Biochemist: A lone histidine sits among the mostly helical residues of this site, on a chemotaxis protein from Alcaligenaceae. The binder is a nanobody, and numbering runs sequentially along each chain.

The target sequence is: MTTPAPMNRQQRRQLEQQRARQRAQRRVERPVHIPMMRKLRDQISLDMHLALARLRTAPHDDARTDLASTIHTVGVAIANNRRFAEELDHLNAGAEALQAYAASAPLTDEQLAVLAHTCAVIDTILGLIDVPTLWQAEKVAIALVRQQRAAQEQRA

The starting nanobody is: QVQLVESGGGLVQPGGSLRLSCVASGFTFSPDNPAVPGWFRQAPGKEREGLSLIDAGPSGETSYSDSVKGRFTISRDNAKNTVYLQMNSLKPEDTAVYYCVAYLLRKGRIYQYWGQGTQVTVSS

In silico complex, binder last:
């Protein structure tokens, strides 16, 4: 149940602090179209963390799908911004961790720890992107997931 | 290596039409390659604006920004590996550099690719 990460606790804390500084700098450098309403950002974050919490207690197809959808949506939202390249790597790690569930394997504690870190990164990103960008990213993410499922069903 | 190459831009009078093309190489639009191509534009002094997206898979579902809905139509020809943007009823406000974009999902990762852009100028 504890989440042994590849890095120790101090190393993870240092990485998180470095990422926070980088995000703050990118936030200052970007033109801001009124940051996403605090209520909307908090609701997306709550739904994401609730999905993660469900995965910790038991395998849930719905929770896996909800979390994957959020990870891909935010990933698309930042994909054309080179200032988020490191954050995108973390989101990709989270998406990969969720693929083990889709392959009928239970998620490991290490995979859940990766997902917890991904969620923390997403929380920071949600304060830096605007609603039109997030809306467009959602449409892309839904279409990509739909295509992937259709391709997998044809091979099955 | 993925490349996107736009063509079809130019000078047109208000009310006119243009058709932009984007030819992709380095991957194919096929059911095995999840892809969402689309179009963005950037007018002088403005931020880049998403215009339209198309599901390159069997769904073919399209979406449009409110600023171009009803005037612009996105389409694709998978056999030619090409995406189109038909632009009708053009206005001076449509003057911008138009970029082809493609989002690809490969092995759980999303990749984004951009073309170099084509200029569209709508002037009386």
């Amino acid at each position: 149940m504890t989440t042994p990460a590849p890095m120790n606790r101090q190393q993870r804390r240092q990485l998180e602090q470095q990422r926070a500084r980088q995000r703050a700098q990118r936030r200052v450098e970007r033109p801001v179209h009124i940051p996403m309403m605090r209520k909307l950002r908090d609701q997306i974050s709550l739904d994401m963390h609730l999905a993660l919490a469900r995965l910790r207690t038991a395998p849930h197809d719905d929770a896996r799908t909800d979390l994957a959808s959020t990870i891909h949506t935010v990933g698309v939202a930042i994909a054309n911004n080179r200032r988020f390249a490191e954050e995108l790597d973390h989101l990709n790690a989270g998406a990969e961790a969720l693929q083990a569930y889709a392959a009928s394997a239970p998620l490991t504690d290490e995979q859940l720890a990766v997902l917890a870190h991904t969620c923390a990164v997403i929380d920071t990103i949600l304060g830096l992107i605007d609603v039109p960008t997030l809306w467009q990213a959602e449409k892309v993410a839904i279409a990509l997931v739909r295509q992937q499922r259709a391709a997998q069903e044809q091979r099955a | 290596q993925v490349q996107l190459v736009e063509s079809g831009g130019g000078l047109v009078q208000p009310g006119g039409s243009l058709r932009l093309s984007c030819v992709a190489s380095g991957f194919t639009f096929s059911p095995d390659n999840p892809a969402v191509p689309g179009w963005f534009r950037q007018a002088p002094g403005k931020e880049r604006e998403g215009l339209s997206l198309i599901d390159a898979g069997p769904s073919g579902e399209t979406s449009y920004s409110d600023s171009v809905k009803g005037r612009f139509t996105i389409s694709r020809d998978n056999a030619k590996n090409t995406v189109y943007l038909q632009m009708n009823s053009l206005k001076p406000e449509d003057t911008a550099v138009y970029y082809c974009v493609a989002y690809l999902l490969r092995k759980g990762r999303i990749y984004q690719y951009w073309g170099q852009g084509t200029q569209v100028t709508v002037s009386s």

Structural biologist: All structures and binding changes here come from computational prediction, with nothing measured. Each design is built on the best so far, the template, and compared with it.

Biochemist: Is the design with binder substitutions Leu105 to Ile and Arg109 to Ser predicted to bind better?

Structural biologist: No, it is predicted far worse. In CDR3, Leu105 rests against target Leu144 and Gln148, and Arg109 against target Asn92. The variant has no reliable placement, and the two effects cannot be separated.

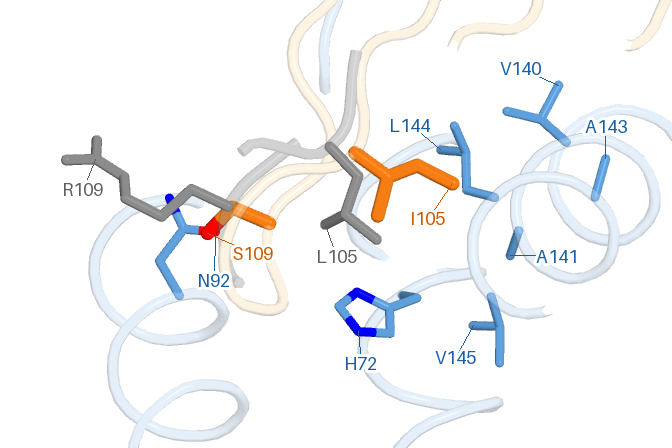
Leu105 to Ile and Arg109 to Ser, overlaid on the template pose near target Asn92 and Leu144, with old side chains gray, new ones orange and target residues blue. Each close-up shows one of several predicted models, with close polar atoms joined by dashes; the text counts only contacts that most of the models share.

Biochemist: Does binding rise after Asn33 to Ser?

Structural biologist: No, predicted binding falls. This CDR1 asparagine only grazes target Gln147, and the serine variant cannot be placed with confidence. So faint a contact does not explain the loss.

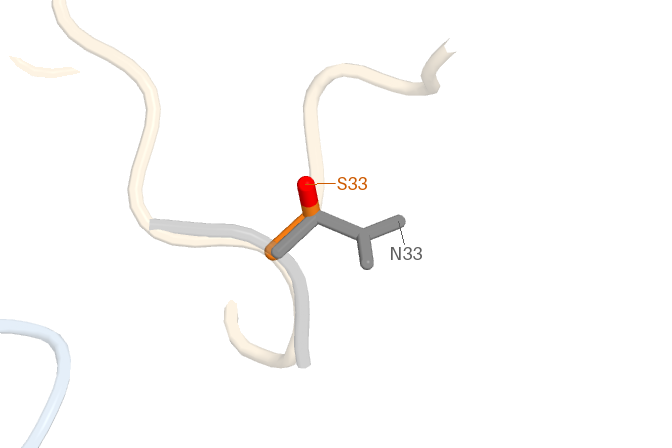
Asn33 to Ser, overlaid on the template pose, with no target residue near enough to draw.

Biochemist: True or false: Gly57 to Thr with Ile110 to Asn would favor binding.

Structural biologist: False; the pair is expected to disfavor it. Gly57 in CDR2 brushes target Gln147, while Ile110 in CDR3 nestles against target His72, Val76 and Leu144. A polar amide may suit that largely nonpolar patch poorly, but the new pose is uncertain and either substitution could be responsible.

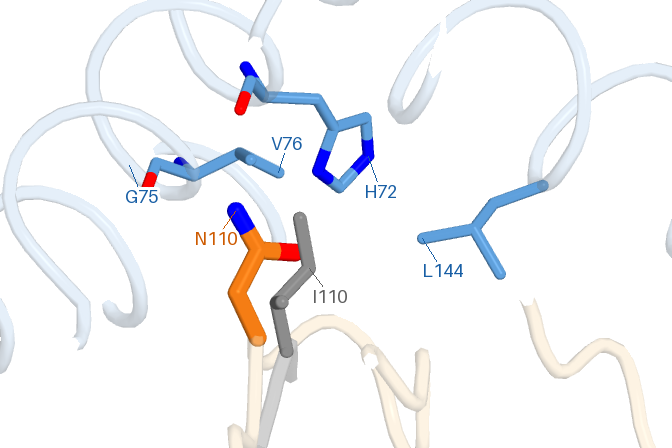
Ile110 to Asn, overlaid on the template pose beside target His72, Val76 and Leu144.

Biochemist: Is the binder improved by Pro34 to Glu?

Structural biologist: It appears not; modelled binding worsens sharply, leaving no dependable pose. Pro34 in CDR1 lies against target Gln147 and Gln148, and the backbone of its neighbor Ala35 hydrogen-bonds to Gln147. Proline's rigid ring plausibly holds an arrangement that flexible, charged glutamate cannot.

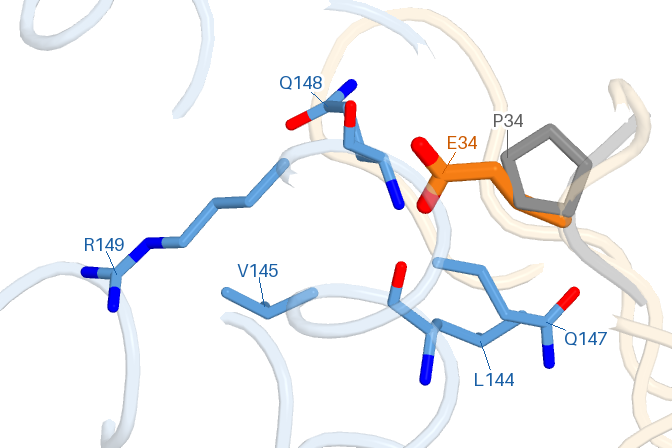
Pro34 to Glu, overlaid on the template pose near target Leu144, Gln147 and Gln148.

Biochemist: Does Leu105 to Thr alone make a better predicted binder?

Structural biologist: No, a far worse one, with no trustworthy pose. Threonine is shorter and more polar, and it branches next to the backbone, as isoleucine does. Leucine branches farther out, which may be what lets it fit against target Leu144 and Gln148.

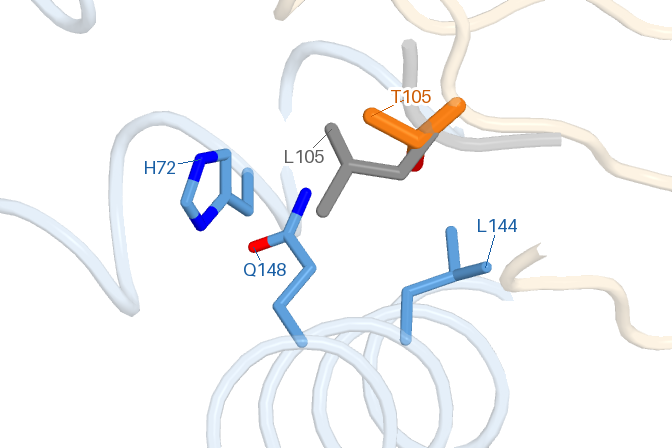
Leu105 to Thr, with target His72, Leu144 and Gln148.

Biochemist: Does binding go up with Gly57 to Ser?

Structural biologist: No, it drops in the prediction. Glycine's light touch on target Gln147 gives way to an unresolved pose. The loop may need a backbone shape that glycine adopts most easily.

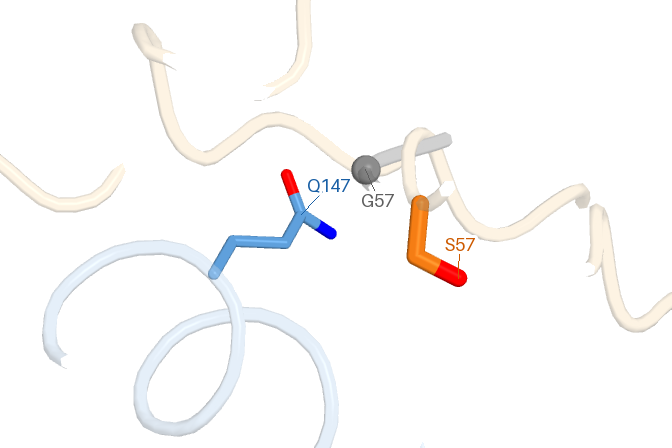
Gly57 to Ser, with target Gln147.

Biochemist: True or false: Gly57 to Tyr would favor binding.

Structural biologist: False; computed binding is weaker. Tyrosine offers much more surface near target Gln147, yet no convincing complex emerges. With small and large replacements both losing, I suspect that having a side chain at all is the difficulty.

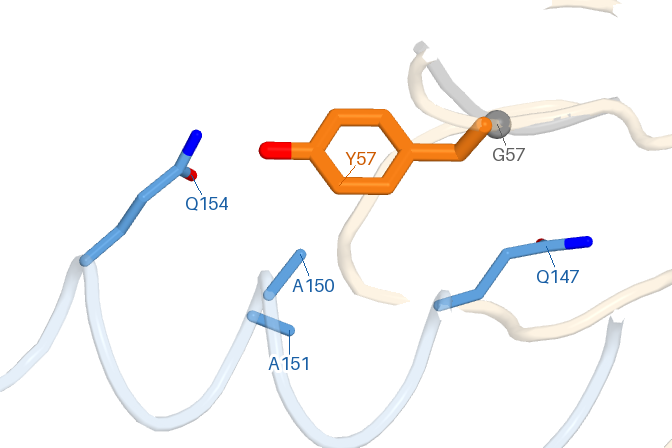
Gly57 to Tyr, overlaid on the template pose near target Gln147, Ala150, Ala151 and Gln154.

Biochemist: Is the binder improved by Glu61 to Asp with Gly108 to Ala?

Structural biologist: It appears so, by a large predicted margin, and this design becomes the template. In CDR2, Asp61 keeps glutamate's salt bridge to target Arg146. In CDR3, Gly108 only skims target His72, Ala95 and Gln99, whereas Ala108 sits against Ala95, Glu96 and Gln99 and makes a backbone hydrogen bond to His72.

Backbone hydrogen bonds also form from binder Lys107 to target Gln148 and from binder Ile110 to target Asn92, and binder Leu105 reaches target Val145. Binder Leu53 and Ile110 lose contact with target Val140 and Leu144, respectively. Alanine's methyl may help seat CDR3, though neither substitution is isolated.

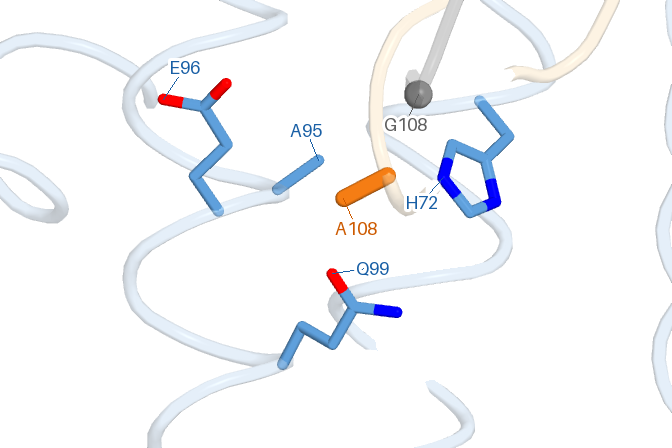
Gly108 to Ala, with target His72, Ala95, Glu96 and Gln99.

Biochemist: Is the design with Ser59 to Asp and Tyr103 to Ile predicted to be better?

Structural biologist: No, much worse, and its placement is unclear. In the template, Ser59 in CDR2 hydrogen-bonds to target Arg146, and Tyr103 in CDR3 spans target Val76, Ala79 and Val140. Isoleucine probably cannot cover that hydrophobic surface as a ring does, but the aspartate may contribute too.

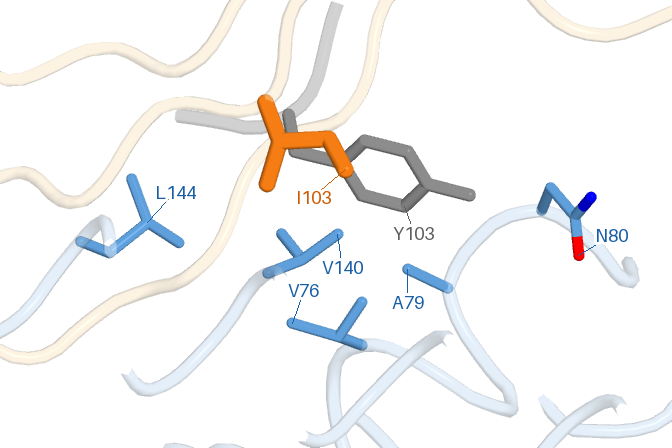
Tyr103 to Ile, with target Val76, Ala79 and Val140.

Biochemist: Does binding rise after Asp61 to Tyr?

Structural biologist: No, predicted binding falls steeply. The salt bridge to target Arg146 is exchanged for packing against target Lys139, and binder Ala108 loses its hydrogen bond to target His72. The bulky ring may disturb the fit well beyond CDR2.

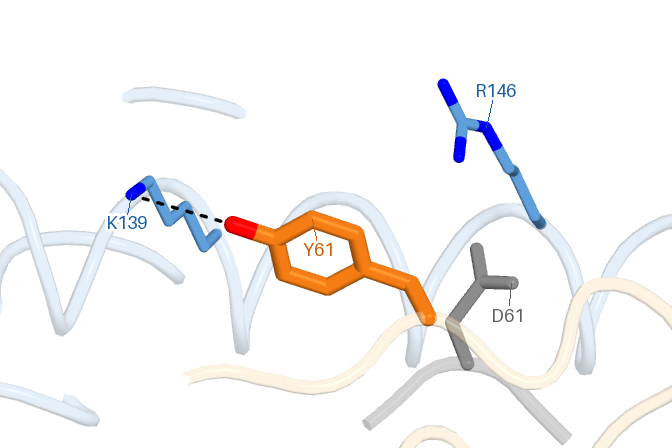
Asp61 to Tyr, with target Lys139 and Arg146.

Biochemist: True or false: Gly57 to Thr, by itself on this template, would favor binding.

Structural biologist: False; it is predicted to disfavor it strongly. Threonine presses on target Gln147, which glycine hardly reaches, but binder Asp55 loses its hydrogen bond to that residue and binder Asp32 its salt bridge to target Arg155. Again, the loop seems to accommodate a side chain here poorly.

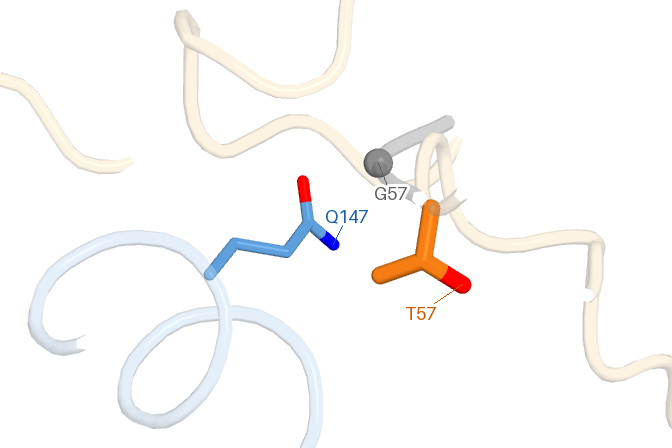
Gly57 to Thr, with target Gln147.

Biochemist: Do Pro31 to Tyr and Asp55 to Tyr together improve the binder?

Structural biologist: It appears not; modelled binding is far worse. In CDR1, Tyr31 turns a glancing contact with target Gln154 into packing and a hydrogen bond. In CDR2, Asp55 touches target Ala143, pairs with Arg146 and hydrogen-bonds to Gln147, whereas Tyr55 lies on target Lys139, Val140 and Ala143. The pose shifts, and binder Asp32 and Asp61 lose their salt bridges. Either ring might be displacing the nanobody.

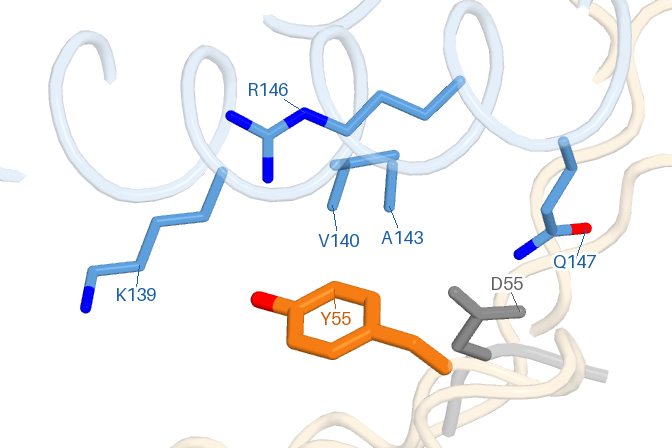
Asp55 to Tyr, with target Lys139, Val140, Ala143, Arg146 and Gln147.

Biochemist: Is the Ala108 to Lys design predicted to bind better?

Structural biologist: No, it is predicted worse. The nanobody adopts a different pose, leaving alanine's niche by target His72 and Ala95. Lysine instead contacts target Asp47 and forms a salt bridge with Asp66, close to the like charge of Arg54. It is probably too long for the original niche.

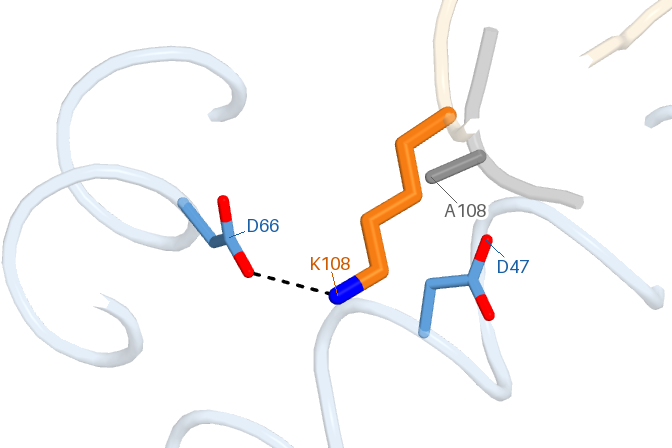
Ala108 to Lys, with the template laid onto the variant's pose near target Asp47 and Asp66.

Biochemist: Does binding increase with Asp55 to Ile?

Structural biologist: Yes, predicted binding rises, and this is the new template. Aspartate's salt bridge to target Arg146 and hydrogen bond to Gln147 disappear, and isoleucine only brushes target Lys139, Ala143 and Gln147. Binder Asp32 and Asp61 also lose their salt bridges, so those appear dispensable. The contacts do not explain the gain, though a moderate nonpolar side chain might avoid the cost of stripping water from a charge.

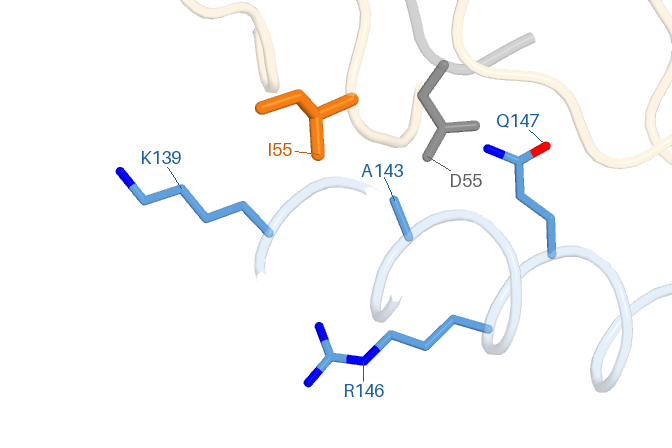
Asp55 to Ile, with target Lys139, Ala143, Arg146 and Gln147.

Biochemist: True or false: Lys107 to Gly would favor binding.

Structural biologist: True, according to the prediction, and it is carried forward. Both residues make a backbone hydrogen bond to target Gln148, so lysine's side chain seems unnecessary. Glycine may let CDR3 turn with less strain.

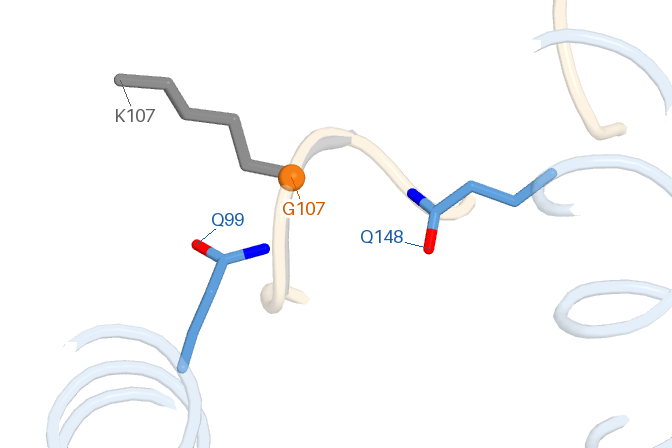
Lys107 to Gly, with target Gln99 and Gln148.

Biochemist: Is the binder improved by Gln112 to Leu?

Structural biologist: It appears so; computed binding improves, and leucine joins the template. This CDR3 position stays against target Ala79 and Asn80 while giving up a hydrogen bond to Asn80. Nonpolar packing beside the alanine may be worth more than a bond for which water competes.

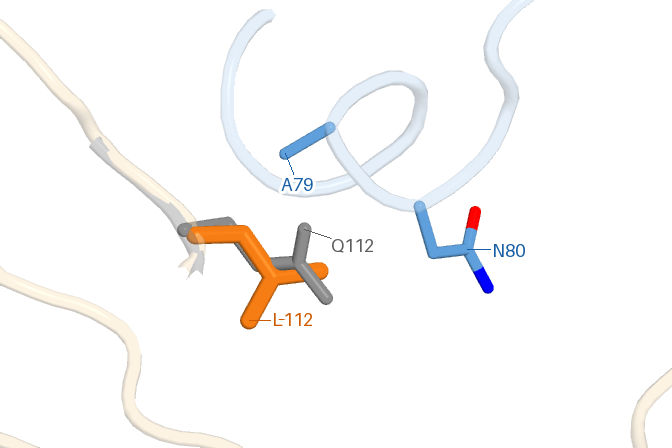
Gln112 to Leu, with target Ala79 and Asn80.

Biochemist: Is the design with Ala108 to Arg and Arg109 to Pro predicted to be the better binder?

Structural biologist: No, it is predicted far worse. Arg108 trades alanine's packing and its bond to target His72 for a salt bridge to target Glu96. Pro109 touches target Asn92 and Ala95 but lacks Arg109's salt bridges to target Asp89 and Glu96. Binder Gly107 and Ile110 lose their backbone hydrogen bonds, and binder Leu105 leaves target Val145. Arginine's bulk, proline's rigidity or both may distort the loop.

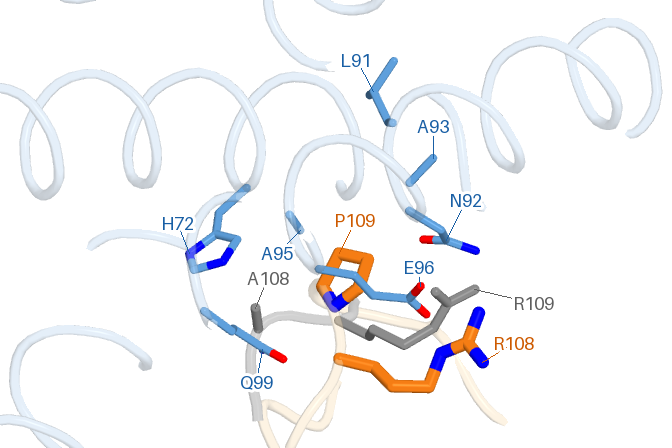
Ala108 to Arg and Arg109 to Pro, with target His72, Asn92, Ala95 and Glu96.

Biochemist: Which design ranks highest overall?

Structural biologist: The one combining Asp55 to Ile, Glu61 to Asp, Lys107 to Gly, Gly108 to Ala and Gln112 to Leu. It is predicted to bind far better than the start, with a confidently modelled interface.

Its sequence is: QVQLVESGGGLVQPGGSLRLSCVASGFTFSPDNPAVPGWFRQAPGKEREGLSLIIAGPSGDTSYSDSVKGRFTISRDNAKNTVYLQMNSLKPEDTAVYYCVAYLLRGARIYLYWGQGTQVTVSS

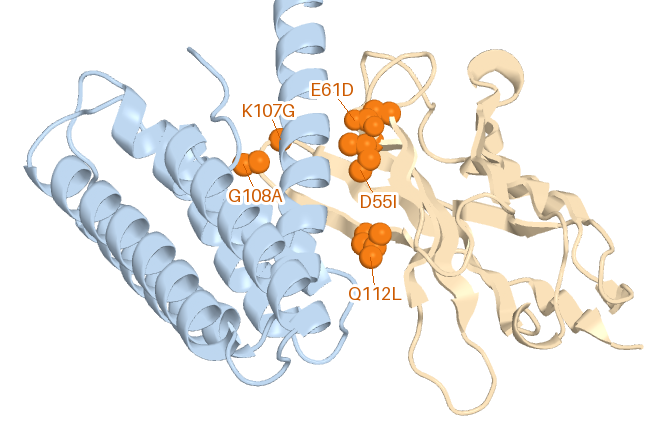
The whole final complex, with the target pale blue, the binder pale orange and side chains that differ from the start as orange spheres.

Biochemist: What does this target want from a binder?

Structural biologist: The predictions favor a closely fitted CDR3. Binder Tyr103, Leu105, Ile110 and Leu112 supply aromatic and aliphatic surface over target His72, Val76, Ala79, Val140 and Leu144. Small residues, Gly107 and Ala108, make backbone hydrogen bonds to target Gln148 and His72, and positive Arg109 meets target Asp89 and Glu96. In the binder's other loops, they favor Pro34 against target Gln147 and Gln148, glycine at 57, isoleucine over aspartate at 55, and aspartate over tyrosine at 61.

They disfavor replacing binder Asn33 with serine, adding a side chain at 57, putting threonine at 105, or placing long, charged residues at 108. Extra salt bridges or contacts seem worth little when they disturb how the loops sit on the helices.